Interviewer: The target is the nascent polypeptide-associated complex protein from the TACK group.

Target sequence: MMFRGNRQFRRMFDKMGLNMNQLDDVEEVIIKTASKDIIVKKPTVAEIQAQDSTIYQVVAEDIEEIEKEVKKFNEEDVMLVAQQAGVSKEEAEKALEEAEGDLARAILMLTT

Starting minibinder: SRLRRILELMERLAAVILEGRDRRSIREVIDEIRREVAGSDGRYRFYGFRSGRVYIFQLIVNN

Computed backbone of the complex, before any changes:
Amino acid sequence: MMFRGNRQFRRMFDKMGLNMNQLDDVEEVIIKTASKDIIVKKPTVAEIQAQDSTIYQVVAEDIEEIEKEVKKFNEEDVMLVAQQAGVSKEEAEKALEEAEGDLARAILMLTT
Amino acid sequence: SRLRRILELMERLAAVILEGRDRRSIREVIDEIRREVAGSDGRYRFYGFRSGRVYIFQLIVNN
Repeated sequence: MMFRGNRQFRRMFDKMGLNMNQLDDVEEVIIKTASKDIIVKKPTVAEIQAQDSTIYQVVAEDIEEIEKEVKKFNEEDVMLVAQQAGVSKEEAEKALEEAEGDLARAILMLTT
Repeated sequence: SRLRRILELMERLAAVILEGRDRRSIREVIDEIRREVAGSDGRYRFYGFRSGRVYIFQLIVNN
């Protein structure tokens, strides 16, 4: 709707060898990132295709954002810290969260 | 007209990216969009995402 295929922009994109399409009846757009999911219902979506790349332009009135727990370490890191510090995996995980993924700092926190 | 300005900037952003212009030109258009959004007192929000060769630019319009 907001990308109504303006003749001026269509002409410009055609001169650049690009295809601009408004996608009809899009039910939702979901963007998953490391820290959150962004969910958009019934957006207006324009697709602009080039030979090597594609741009989606999404306009909507509302979104839902679902925050994720952001971890700066993995299970191997937790096991290493637990092993080196002589503590449980739960204790190691808490230390790693507090140390923001720094293994040496987490071990130091647990051993002093 | 703020909304219209933002939508025009988003179309310009697509053109600049797909023409292969330098990162400074792309940044300047993004900065213009962000200034319009910042001046909207929370009425508009703008998100940009890239995965490989796919770009997603998202404008949220609160009524």

Designer: All structures and binding effects here are predicted from modelled interfaces, not measured.

Interviewer: Is the binder variant with A15L and V54A an improvement over the starting sequence?

Designer: No, it's predicted to be a large step backward. The binder's helical Ala15 originally rests against target Met16, and its strand residue Val54 against target Tyr56. The variant has no reliable bound arrangement. Leucine may crowd one contact, or alanine may underfill the other.

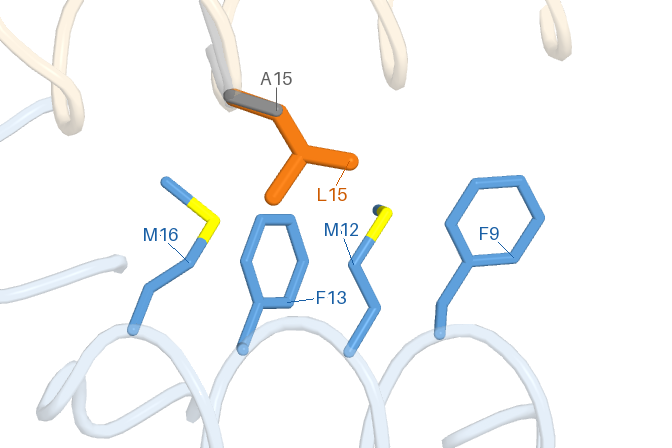
A15L laid onto the earlier pose, with the old side chain gray, the new one orange, and target Phe9, Met12, Phe13 and Met16 blue. Dashes in these pictures mark polar contacts in a single prediction; the description keeps to bonds found in a majority of the models.

Interviewer: Can I17E be regarded as beneficial for engaging the target?

Designer: No, it is strongly detrimental in the prediction. The binder's Ile17 lies against target Ile55, and with glutamate no convincing complex forms. I infer that this greasy contact accommodates a charge poorly.

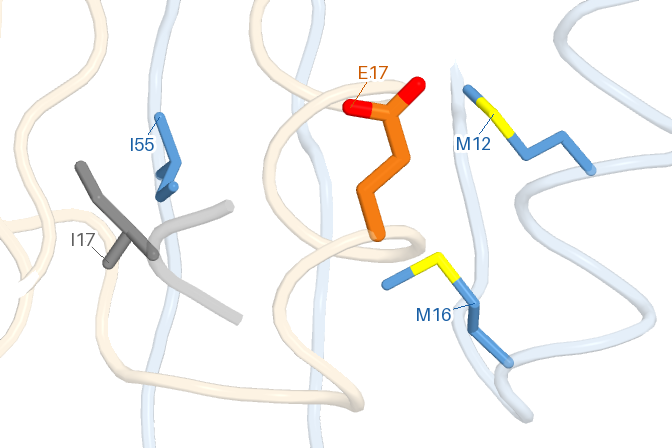
I17E laid onto the earlier pose, with target Met12, Met16 and Ile55.

Interviewer: Do A15N and L59I weaken or strengthen the binder's grip?

Designer: They weaken the predicted grip greatly. The binder's Leu59 touches target Val59 and makes backbone hydrogen bonds with target Val58 and Ala60, but the variant cannot be placed reliably. Isoleucine's branching may fit badly there, or polar Asn15 may not suit target Met16.

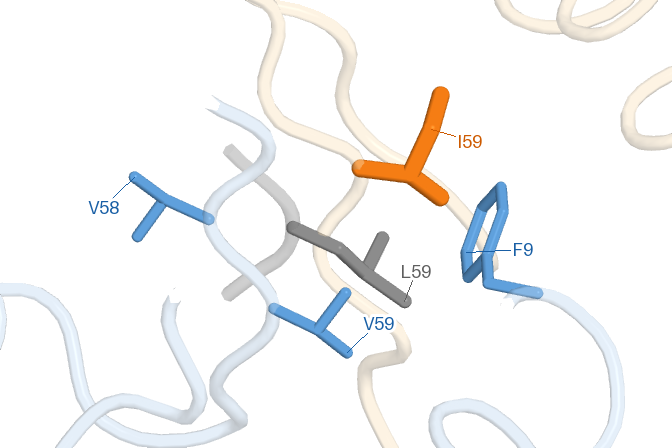
L59I with target Phe9, Val58 and Val59.

Interviewer: Does binding get worse or better with A14K and A15G?

Designer: Much worse, the prediction says. The two alanines meet target Ile55 and Met16, respectively, and without them the docking becomes uncertain. Lysine puts a long, charged chain where a methyl group sits, while glycine tends to loosen helices. Either could be responsible.

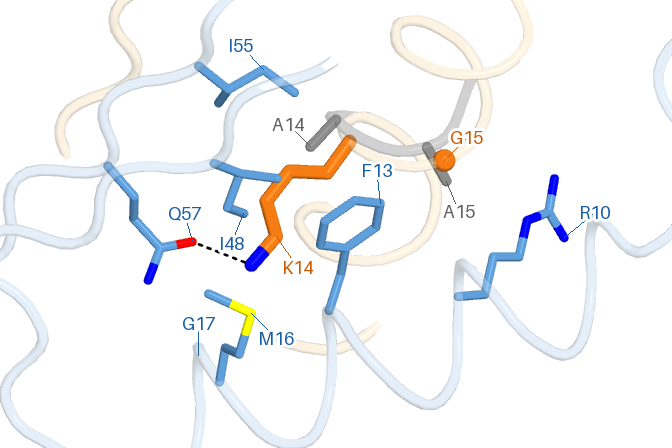
A14K and A15G with target Phe13, Met16, Ile48 and Ile55.

Interviewer: Is the variant with E11D and V61W an improvement?

Designer: No, it's a predicted step backward. Binder Asp11 keeps glutamate's contact with target Phe9. Binder Trp61 retains the backbone bond to target Ala60 and adds contacts with target Met1 and Glu61. Elsewhere, binder Ala14 loses target Ile55 and binder Phe49 loses target Ile38, which may outweigh those gains.

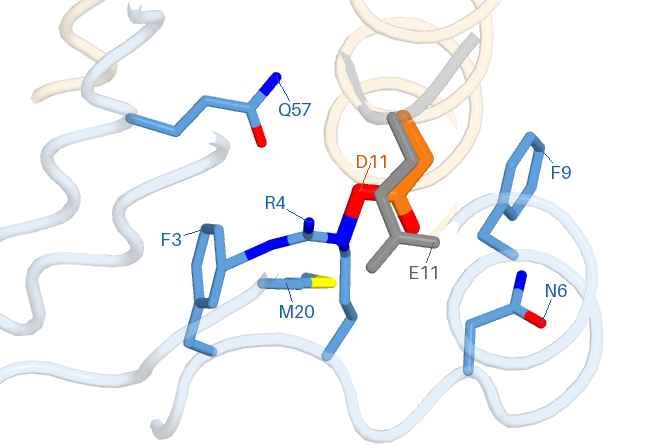
E11D with target Phe3, Arg4 and Phe9.

Interviewer: Can F57R and Q58D be considered beneficial?

Designer: No, they are predicted to be severely detrimental. The binder's Phe57 leans on target Ile55 and pairs its backbone with target Tyr56 and Val58, while binder Gln58 touches that same valine. The variant yields no trustworthy complex, plausibly because two charges now face a hydrophobic strand.

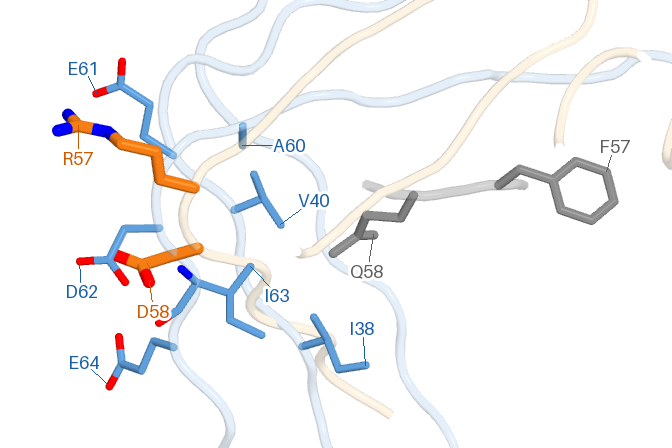
F57R and Q58D laid onto the earlier pose, with target Ile38, Val40, Ala60 and Ile63.

Interviewer: Do A15R and I17L weaken or strengthen the grip?

Designer: They weaken it sharply in the model. The original residues touch target Met16 and Ile55, but the variant's placement is too uncertain to assign contacts. Arginine may be too bulky, although leucine's different shape could also matter. The starting design is still the parent sequence.

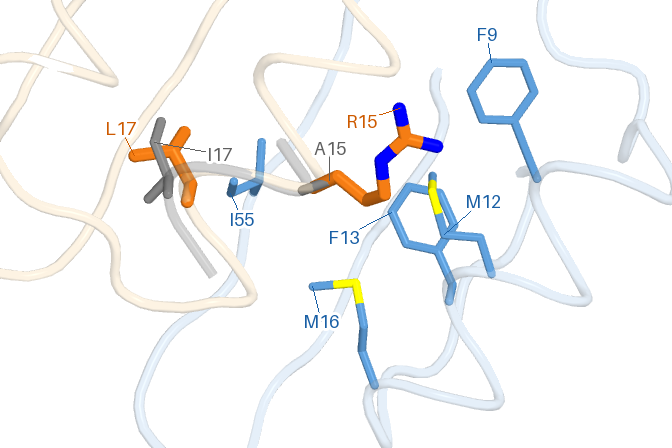
A15R and I17L laid onto the earlier pose, with target Phe13, Met16 and Ile55.

Interviewer: Does binding get worse or better with E11R and I60T?

Designer: Better, by prediction, so both edits enter the parent sequence. Binder Arg11 keeps the contact with target Phe9 and also reaches Phe3. Binder Thr60 keeps target Ile63 but gives up Asp62. Binder Gln58 gains target Val40, while binder Ala14 and Tyr47 lose target Ile55 and Ile63, respectively. The new hydrophobic neighbours may help, but neither edit can take the credit alone.

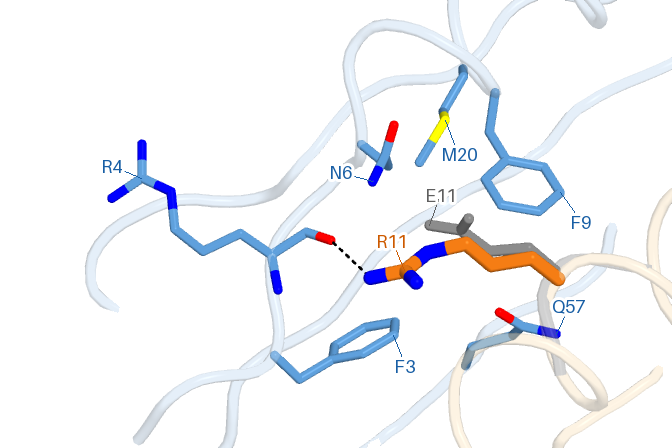
E11R with target Phe3, Arg4 and Phe9.

Interviewer: Is the variant with Y55W and I56V an improvement over that parent sequence?

Designer: No, it's a computed step backward. Binder Trp55 preserves tyrosine's backbone bonds to target Thr54 and Tyr56 and its contact with target Ile55. Binder Val56 still meets target Tyr56, and binder Leu7 gains target Met12. These contacts don't explain the decline.

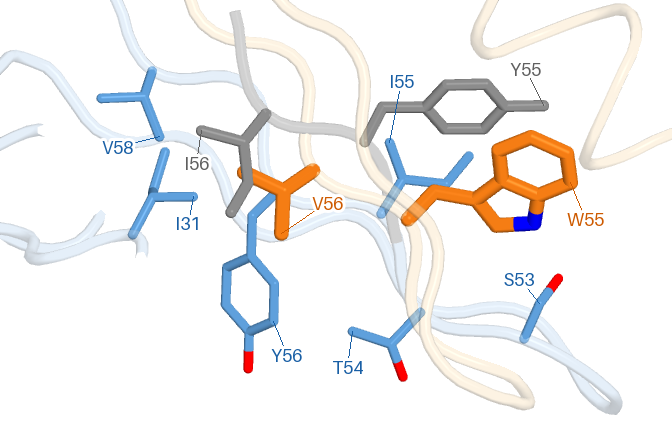
Y55W and I56V with target Ile31, Thr54, Ile55 and Tyr56.

Interviewer: Can R12K and Q58E be regarded as beneficial?

Designer: No, they are expected to be highly detrimental. The binder's Arg12 has no consistent target partner, whereas its Gln58 lies against target Val40 and Val58. No dependable complex emerges for the variant. I suspect the charge beside those valines, though the lysine may contribute.

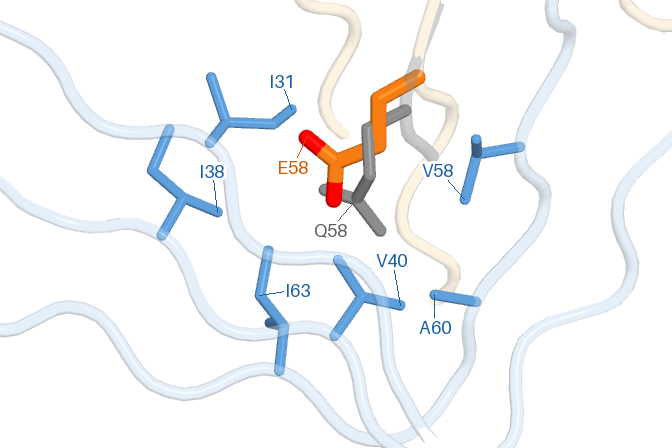
Q58E with target Ile38, Val40 and Val58.

Interviewer: Do R11N and R53D weaken or strengthen the grip?

Designer: They strengthen the predicted grip, and both are carried forward. Binder Asn11 keeps target Phe9 but lets go of Phe3. In the binder's loop, Asp53 retains the contact with target Asp52 and the backbone bond to Thr54, and adds target Ser53. Binder Ala14 regains target Ile55, and binder Tyr47 gains a hydrogen bond to target Lys36 and packing against Glu65, while binder Thr60 eases away from target Ile63. The gain may reflect a broader resettling of the interface.

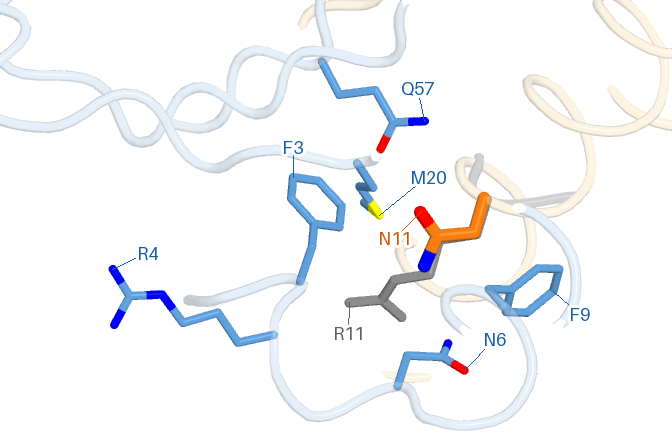
R11N with target Phe3, Arg4 and Phe9.

Interviewer: Does binding get worse or better with V54L and T60Y?

Designer: Far worse, according to the prediction. The binder's Val54 sits against target Tyr56, and its Thr60 only grazes the target stretch from Ala60 to Ile63. Both replacements are larger and the variant finds no convincing fit, so crowding is a reasonable guess.

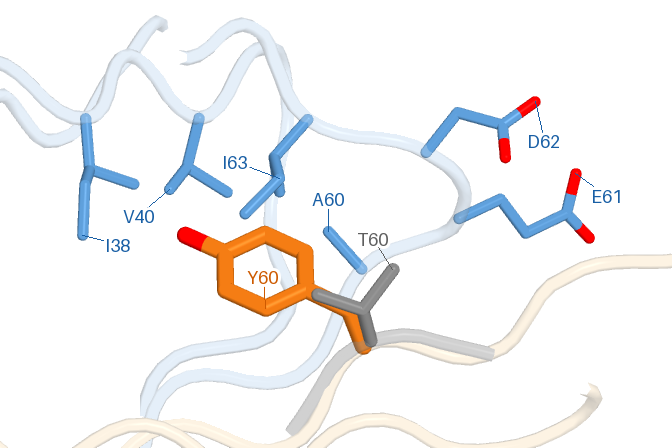
T60Y laid onto the earlier pose, with target Ala60, Glu61, Asp62 and Ile63.

Interviewer: Is the D53R variant an improvement?

Designer: No, it's a large predicted step backward. Binder Asp53 engages target Asp52, Ser53 and Thr54, and restoring arginine leaves no reliable complex. This single edit shows that aspartate matters in the present sequence. Earlier parent sequences accommodate Arg53 alongside Glu11 or Arg11, so the preference seems to depend on context.

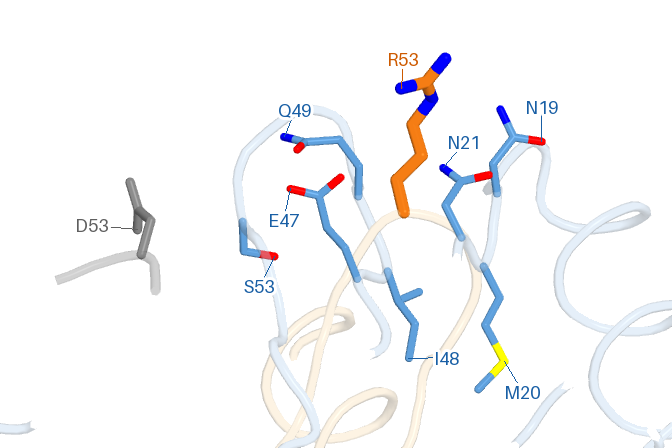
D53R laid onto the earlier pose, with target Glu47, Gln49 and Ser53.

Interviewer: Can Y47K and T60I be considered beneficial?

Designer: No, the model finds them very detrimental. Binder Tyr47 hydrogen-bonds to target Lys36 and Glu65 and lies against Ile38 and Ile63. Lysine instead forms a salt bridge with target Glu65, but brings its positive charge near Lys36. Binder Ile60 gains target Ile63, while binder Phe49, Asp53 and Gln58 lose target Thr33, Ser53 and Val40, respectively. Those scattered losses may matter more than the charges.

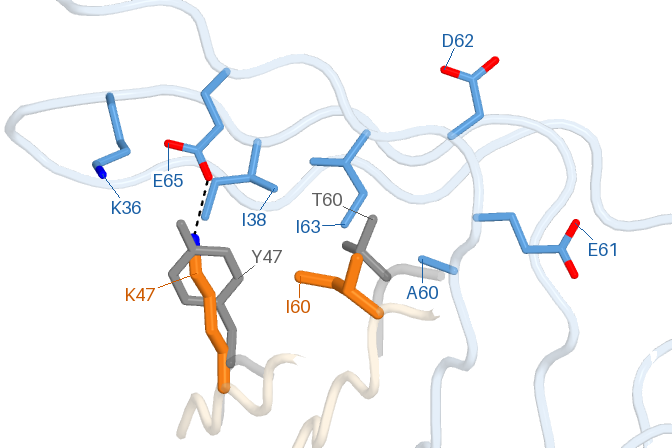
Y47K and T60I with target Lys36, Ile38, Ile63 and Glu65.

Interviewer: Does Q58L weaken or strengthen the grip?

Designer: It strengthens the modelled grip and joins the parent sequence. Leucine meets the same target residues as glutamine, Val40 and Val58, and probably suits them better because it buries no polar amide. Binder Thr60 also regains target Ile63. The improvement comes even though binder Arg45 loses its salt bridge to target Glu65 and binder Tyr47 loses target Lys36 and Ile38.

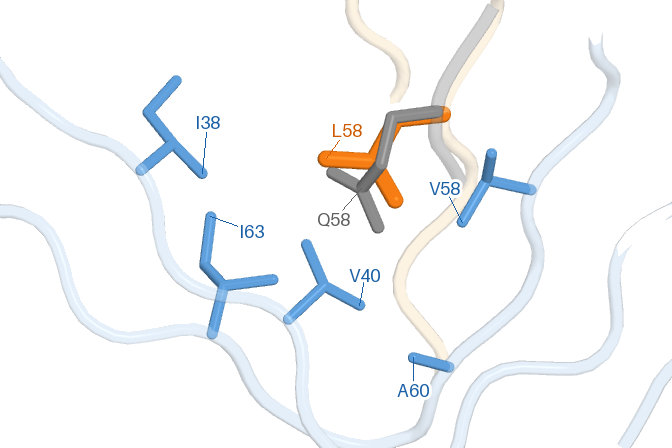
Q58L with target Ile38, Val40, Val58 and Ile63.

Interviewer: Does binding get worse or better with Y55W and V61I?

Designer: Most likely neither, as predicted binding is about the same, and the parent sequence stays. Binder Trp55 repeats tyrosine's contacts with target Thr54, Ile55 and Tyr56. Binder Ile61 keeps the backbone bond to target Ala60 and adds target Val59, and binder Asn63 gains a hydrogen bond to target Glu61. These additions may be worth little, or may offset a cost of tryptophan.

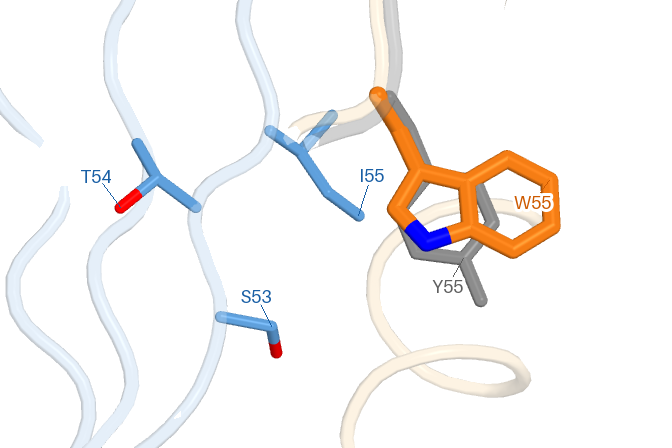
Y55W with target Ser53, Thr54 and Ile55.

Interviewer: Is I56V alone an improvement?

Designer: No, it's predicted to be on par, and it isn't kept. The binder's Ile56 touches target Ile31 and Tyr56, whereas the shorter valine reaches only Tyr56. The contact with target Ile31 therefore seems dispensable here.

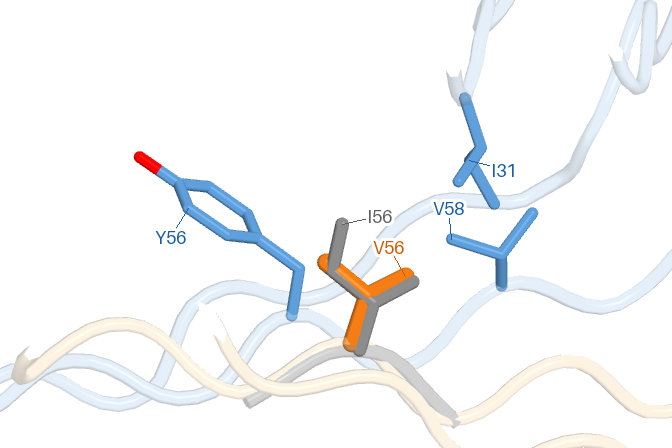
I56V with target Ile31, Tyr56 and Val58.

Interviewer: Can L7Q and Y47K be regarded as beneficial?

Designer: No, together they are inconsequential in the prediction, and neither is kept. Binder Leu7 only brushes target Met2 and Val59, whereas glutamine hydrogen-bonds to the Met2 backbone and touches target Phe3. Binder Met10 also gains that phenylalanine, and binder Asn63 bonds to target Glu61. Binder Lys47 trades tyrosine's contact with target Ile63 and hydrogen bond to Glu65 for a salt bridge with Glu65, again near target Lys36. Gains and losses may cancel, or both edits may be mild here.

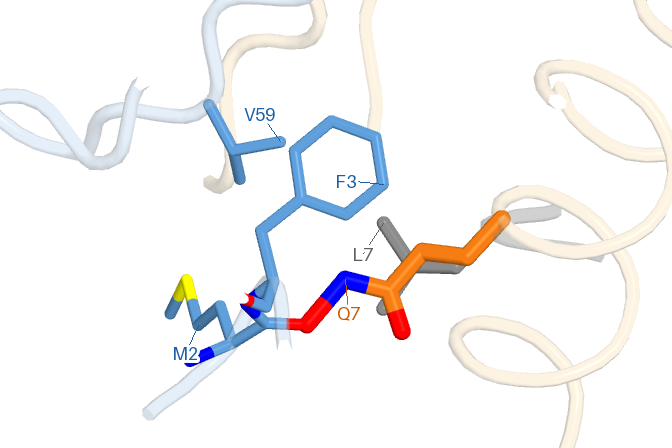
L7Q with target Met2, Phe3 and Val59.

Interviewer: Which design comes out best overall?

Designer: The one carrying E11N, R53D, Q58L and I60T relative to the start. It is predicted to bind far better than the starting design, with a confidently modelled interface.

Final sequence: SRLRRILELMNRLAAVILEGRDRRSIREVIDEIRREVAGSDGRYRFYGFRSGDVYIFLLTVNN

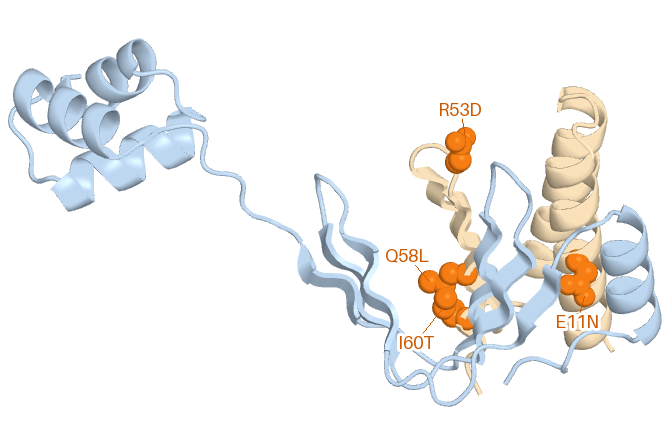
The whole final complex, with the target pale blue, the binder pale orange and the side chains that differ from the start as orange spheres.

Interviewer: What does this target want from a binder?

Designer: The predictions favor a binder strand that pairs with the target's, with backbone bonds from binder positions 53, 55, 57, 59 and 61 to target Thr54, Tyr56, Val58 and Ala60. Its side chains should be largely hydrophobic: Val54 and either Ile56 or Val56 against target Tyr56, Tyr55 and Phe57 against target Ile55, and Leu58 against target Val40 and Val58. On the binder's other strand, aromatic Phe49 covers target Ile31 and Ile38.

On the binder's helix, they favor small alanines at 14 and 15 beside target Phe13, and hydrophobic Ile17 and Leu18 against target Ile55. In the binder's loop, aspartate at 53 is preferred to arginine, at least alongside Asn11.

They disfavor charge on the hydrophobic contacts, most clearly glutamate at binder position 17 and probably acidic residues at 58. Replacing binder Ala15 or Val54 also looks risky, although that evidence comes only from paired edits. Matching the chemistry of an existing contact can improve predicted binding, while simply adding contacts often does not.